# Shaping a nanobody against an isoaspartate methyltransferase

A loop glutamate, held between two binder lysines, distinguished the site on the target, protein-L-isoaspartate(D-aspartate) O-methyltransferase from Agaricomycotina. All structures and binding effects described here were predicted by computation, and none was measured.

Target sequence: MAWMSSGRSNAELIENMRRSGLIQSARVAAAMKQVDRKHYVPDATAAYEDAPQRIGYGATISAPHMHAHACENLLELLPEHTPEGQEAPRILDVGSGSGYLAAVLHRISPHSRVIGIDHIPNLVAQSIDNLRKDGGQVLDKHTGQSGGVVMISGDGRKGSKEHAPFGVIHVGAAAPHMPQDLVDQLAEPGRMFIPVGEGSQAVWQVDKSLTGEITKKKLFGVMYVPLTDADKQWRG

Starting nanobody: QLQLVESGGGLVQAGGSMRLSCAASGTIGIYSMGWHRQAPGKQRELVAKIAYSRTYYDDSVKGRFTISRDNTKNTVYLQMNSLKVEDTAVYYCAAKKYGEIGKTYWGQGTQVTVSS

Numbering runs sequentially along each chain rather than following an antibody scheme. The glutamate, Glu188, formed salt bridges with binder Lys49 in CDR2 and Lys96 in CDR3. Each step mutated the best design so far, called the parent.

## 1. Arg54 to Tyr and Tyr98 to Arg

In CDR2, Arg54 formed a salt bridge with target Glu76 and rested on Pro189. In CDR3, Tyr98 lay against target Glu87. According to the prediction, the double mutant bound far better than the starting design, and it became the parent.

The pose shifted. Tyr54 hydrogen-bonded to the backbone of target Leu77 and covered Pro89 and Pro189, while Arg98 paired with target Glu87 despite approaching the positive Arg90. Aromatic rings pack well against prolines, which may explain the gain, although neither mutation was tested alone.

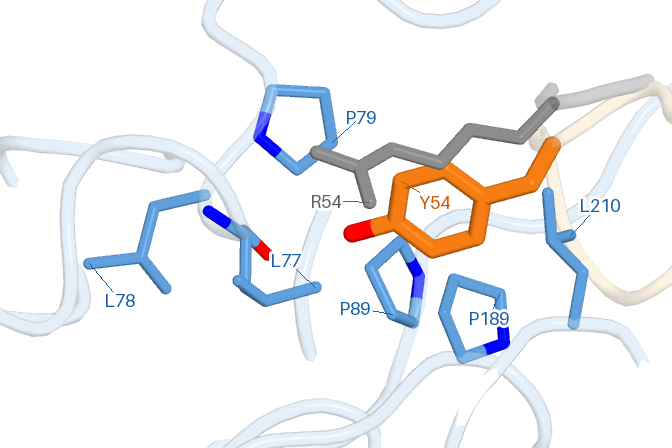
Arg54 to Tyr, with the old binder laid onto the new pose, showing the old side chain in gray, the new in orange, and target residues including Leu77, Pro89 and Pro189 in blue. The close-ups each come from a single predicted structure, whose polar contacts are dashed; the text goes by what most predictions agree on, which may be fewer bonds.

## 2. Ser53 to Asp, Arg98 to Tyr and Lys103 to Leu

Ser53 in CDR2 shared a backbone hydrogen bond with target Glu87, the salt-bridge partner of binder Arg98. Lys103 in CDR3 had no steady contact. Following these mutations, the nanobody was predicted to bind far more weakly, and the parent was kept.

In a shifted pose, Asp53 only grazed target Gln86, Tyr98 lay against target Glu87, and Leu103 remained free. An aspartate near Glu87 may have been repelled, but the three effects could not be separated.

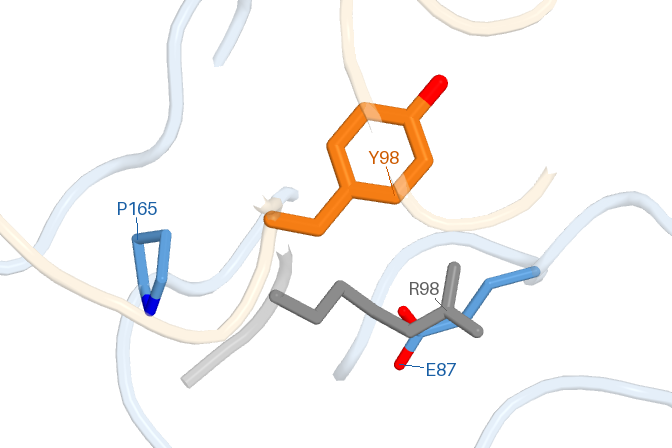
Arg98 to Tyr beside target Glu87 and Pro165, with the old binder laid onto the new pose.

## 3. Lys49 to Phe, Tyr56 to Ala and Gly99 to Asp

Lys49 engaged target Glu188 and the backbone of Leu210. Tyr56 in CDR2 covered target Leu210 and Thr211, and Gly99 in CDR3 shared a backbone hydrogen bond with target Ala164. With all three mutations applied, modelled binding was greatly reduced, so none was retained.

The nanobody adopted a different pose. Phe49 met target Pro189, Ser209 and Leu210, Ala56 lost contact, and Asp99 approached target Glu87. The missing salt bridge, lost packing and repulsion between acids could each have contributed.

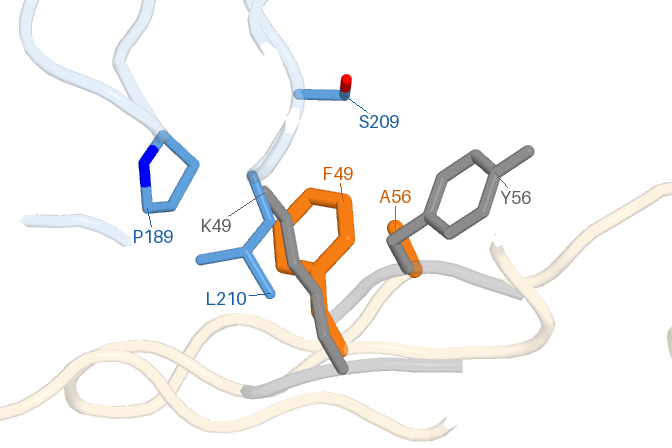
Lys49 to Phe and Tyr56 to Ala near target Pro189, Ser209 and Leu210, with the old binder laid onto the new pose.

## 4. Ser53 to Asp and Arg98 to Tyr

Both parent residues held target Glu87, one by its backbone and one by its charge. According to the prediction, this variant bound far worse than the parent and was discarded.

The pose again shifted, leaving Asp53 without a steady partner and Tyr98 with only glancing contacts. The Lys103 mutation was therefore unnecessary for the loss in step 2. An acid at position 53 remained a plausible cause, though not an isolated one.

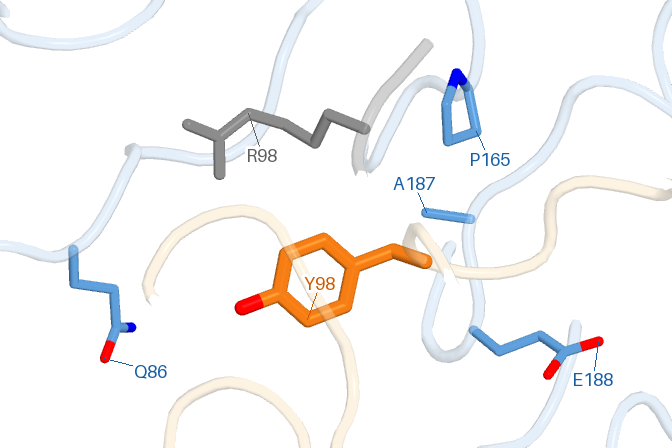
Arg98 to Tyr near target Gln86, Pro165, Ala187 and Glu188, with the old binder laid onto the new pose.

## 5. Ala51 to Ser

Ala51 in CDR2 only brushed target Glu188. Following the mutation, the nanobody was predicted to bind more strongly, and Ser51 was carried forward.

Serine formed a hydrogen bond to the backbone of Glu188. Its hydroxyl probably supplied a polar partner that alanine lacked, while adding little bulk.

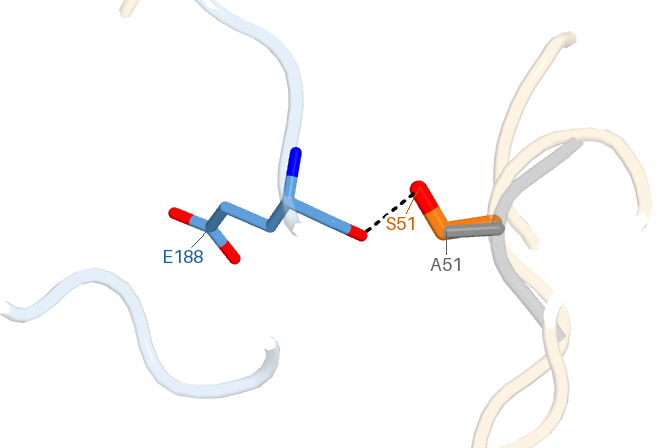
Ala51 to Ser beside target Glu188.

## 6. Ile50 to Met, Tyr52 to Ile and Tyr56 to Thr

Within CDR2, Ile50 touched target Gln86, and Tyr56 covered target Leu210 and Thr211. Tyr52 contacted the target from Glu87 through Arg90, along with Ala187 and Pro165, whose backbone it hydrogen-bonded. With these mutations applied, predicted binding fell sharply, and the parent stood.

No reliable pose emerged, so new contacts could not be assigned. Removing two aromatic rings plausibly stripped away too much packing surface.

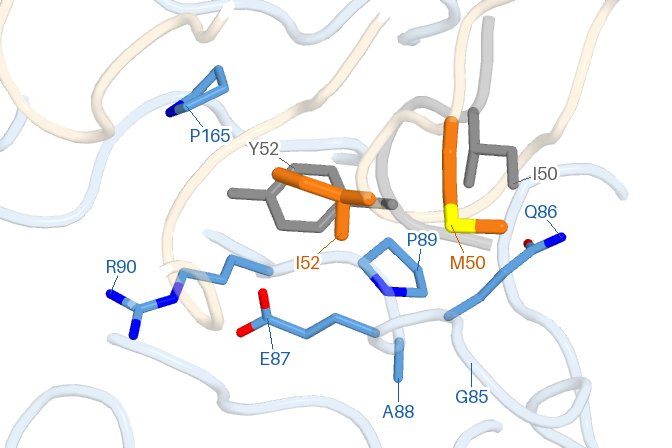
Tyr52 to Ile and Ile50 to Met, with target Gly85 through Arg90 and Pro165.

## 7. Ser51 to Tyr

Ser51 hydrogen-bonded to the backbone of target Glu188. According to the prediction, the tyrosine variant bound far worse than the parent, so serine stayed.

The variant could not be placed with confidence. A position that accepted alanine and favored serine probably lacked room for a ring.

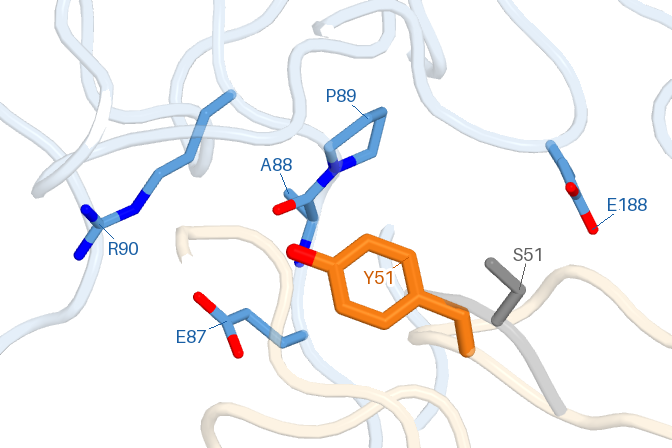
Ser51 to Tyr near target Glu87 through Arg90 and Glu188, with the variant laid onto the parent's pose.

## 8. Ile28 to Ser, Ser53 to Gly and Arg98 to Tyr

Ile28 in CDR1 had no steady contact. Ser53 and Arg98 held target Glu87, with the arginine also close to target Arg90. Following the three mutations, the nanobody was predicted to bind more strongly and became the parent.

Ser28 remained free, and Gly53 skimmed target Gln86. Tyr98 lay against target Glu87, Arg90 and Pro165 and hydrogen-bonded to the backbone of Ala88. Tyrosine may have relieved repulsion between the arginines while glycine let CDR2 adjust. The result also pointed to Asp53 as the likelier liability in steps 2 and 4.

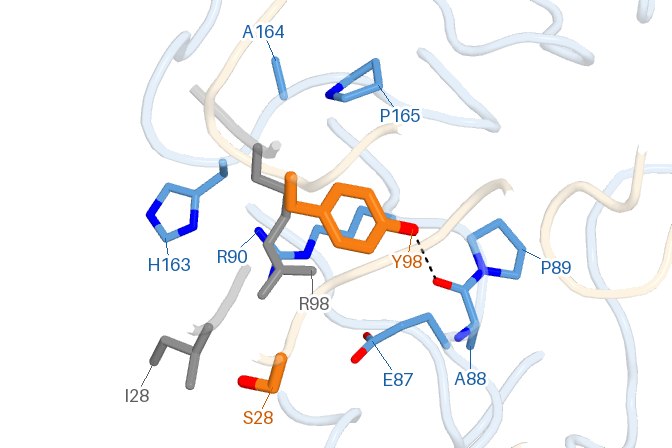
Arg98 to Tyr and Ile28 to Ser, with target residues including Glu87, Ala88, Arg90 and Pro165.

## 9. Tyr52 to Trp, Tyr54 to His and Gly99 to Asn

Tyr52 now lay among target Ala88, Pro89, Ala187 and Pro189, hydrogen-bonding to Gln86 and the Pro189 backbone. Tyr54 touched target Pro189 and Leu210 and bonded to the Glu76 backbone, while Gly99 held target Ala164. With the mutations applied, computed binding was reduced, and the parent remained.

Trp52 kept similar packing but exchanged its hydrogen bonds for one to the target's Glu87 backbone. His54 lost the bond to target Glu76, and Asn99 added one to target Glu162. The new bonds apparently did not repay those lost.

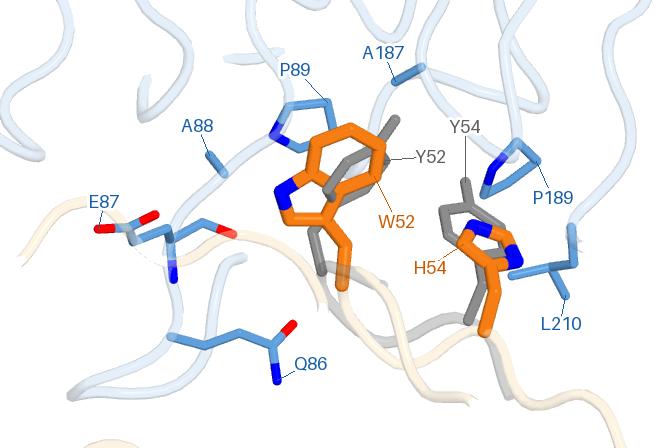
Tyr52 to Trp and Tyr54 to His among target residues including Glu87, Pro89, Pro189 and Leu210.

## 10. Gly29 to Lys

The backbone of Gly29 in CDR1 hydrogen-bonded to target Glu87. According to the prediction, the lysine variant bound about as well as the parent, which was kept.

Lys29 lost that bond and approached the like charge of target Arg90, while binder Tyr98 gained a bond to the Arg90 backbone. These changes may have roughly cancelled.

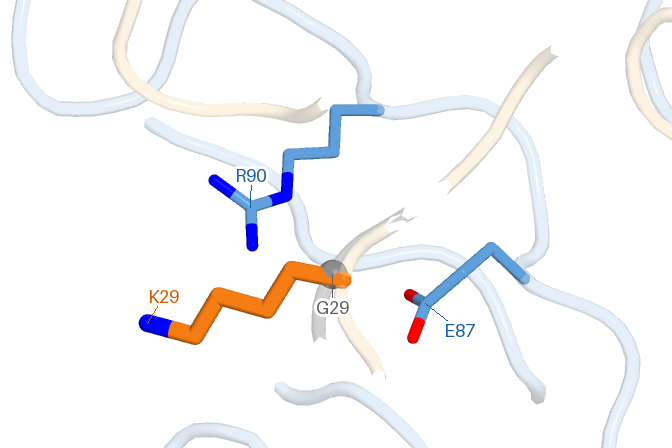
Gly29 to Lys beside target Glu87 and Arg90.

## 11. Gly53 to Tyr

Gly53 made only faint contact with target Gln86. Following the mutation, the nanobody was expected to bind more weakly, so glycine was retained.

Tyr53 reached target Pro79, Pro83, Gln86 and Pro89, but binder Gly29 lost its bond to target Glu87, and binder Tyr52 left target Ala88. The added contacts did not explain the decline. A bulkier, less flexible residue may have disturbed the surrounding fit.

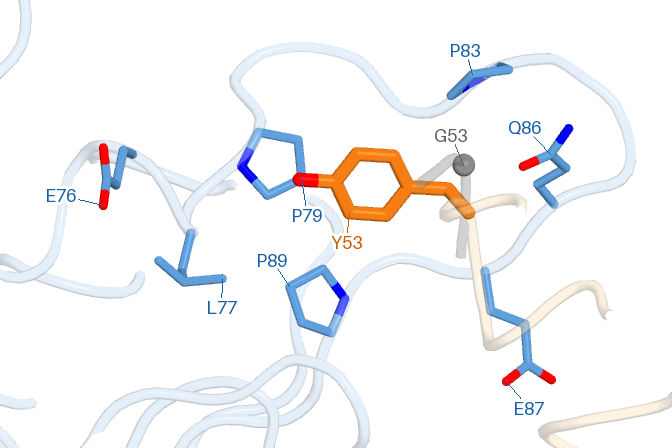
Gly53 to Tyr near target Pro79, Pro83, Gln86 and Pro89.

## 12. Tyr52 to Ser

Tyr52 bridged the target loops bearing Pro89 and Pro189. With serine in its place, modelled binding was reduced, and the mutation was dropped.

Ser52 scarcely reached target Glu87 and Pro89, and binder Gly29 and Tyr54 lost their hydrogen bonds to the target. The ring probably both filled the space between the loops and steadied nearby contacts.

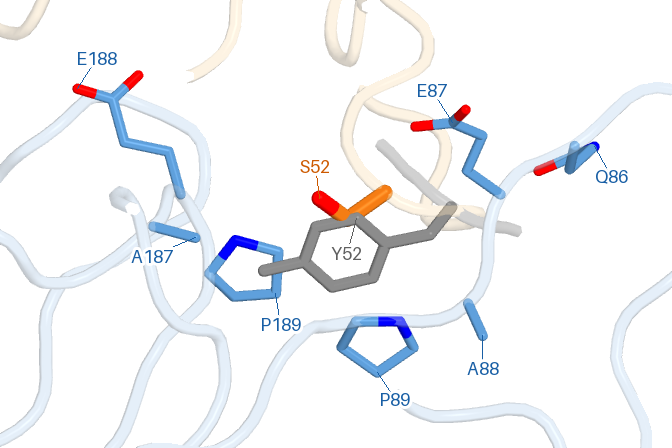
Tyr52 to Ser with target Gln86 through Pro89 and Ala187 through Pro189.

## 13. Ser51 to Ala and Tyr54 to Leu

Ser51 and Tyr54 hydrogen-bonded to the target backbone at Glu188 and Glu76, respectively. According to the prediction, the double mutant bound worse than the parent and was set aside.

Both bonds disappeared, and Leu54 only grazed target Leu77 and Pro189. Losing two hydroxyls and the ring's packing probably outweighed small gains elsewhere.

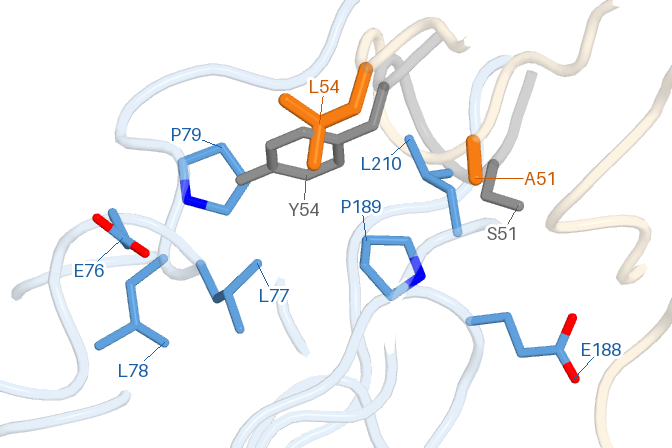
Tyr54 to Leu and Ser51 to Ala near target Glu76, Leu77, Glu188 and Pro189.

## 14. Ser28 to Phe and Ser51 to Ala

Ser28 had no steady partner, whereas Ser51 held the backbone of target Glu188. Following these mutations, the nanobody was predicted to bind more weakly, and neither was kept.

Phe28 merely brushed target Gln145, and Ala51 could not make serine's hydrogen bond. Given step 5, that loss was the likelier cause.

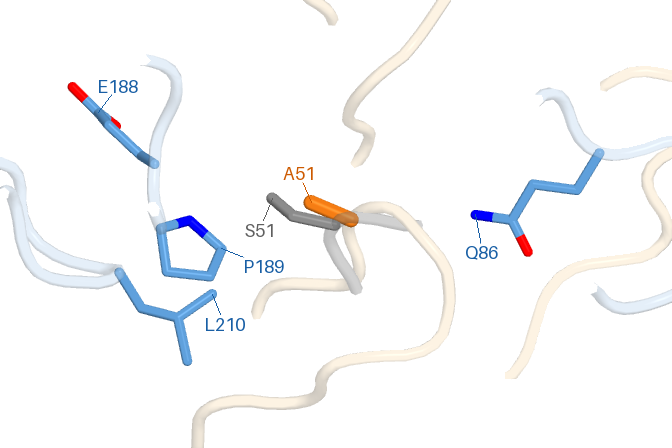
Ser51 to Ala near target Gln86, Glu188, Pro189 and Leu210.

## What the predictions favored

The best design came from step 8 and was predicted to bind far better than the start, with a confidently modelled interface. It carried Ile28 to Ser, Ala51 to Ser, Ser53 to Gly and Arg54 to Tyr, with position 98 restored to tyrosine.

Final nanobody: QLQLVESGGGLVQAGGSMRLSCAASGTSGIYSMGWHRQAPGKQRELVAKISYGYTYYDDSVKGRFTISRDNTKNTVYLQMNSLKVEDTAVYYCAAKKYGEIGKTYWGQGTQVTVSS

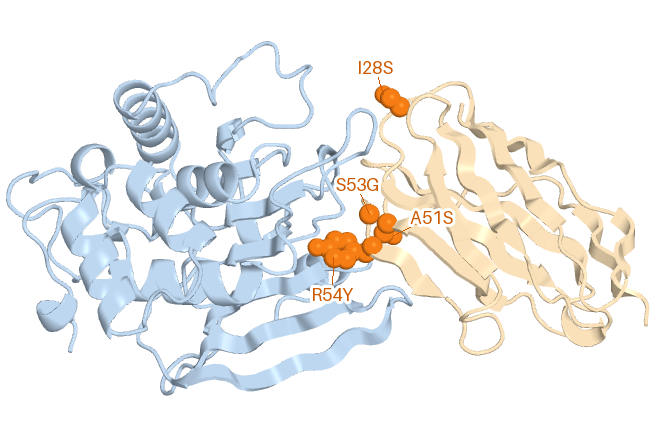
The final complex, with the target pale blue, the binder pale orange, and side chains that differ from the start as orange spheres.

The predictions favored a binder that surrounded target Glu188 with lysines at 49 and 96 and a small hydroxyl at 51, although Lys96 was never varied. Tyrosines at binder positions 52, 54 and 98 combined packing on target prolines with hydrogen bonds to the target backbone, while another at 56 covered target Leu210 and Thr211. Binder position 53 fared best when small and uncharged.

The predictions disfavored bulk at binder positions 51 and 53 and loss of the ring at 52. Less directly, combined mutations argued against replacing Lys49, Tyr54 or Tyr56, and against placing acids at 53 or 99, near target Glu87.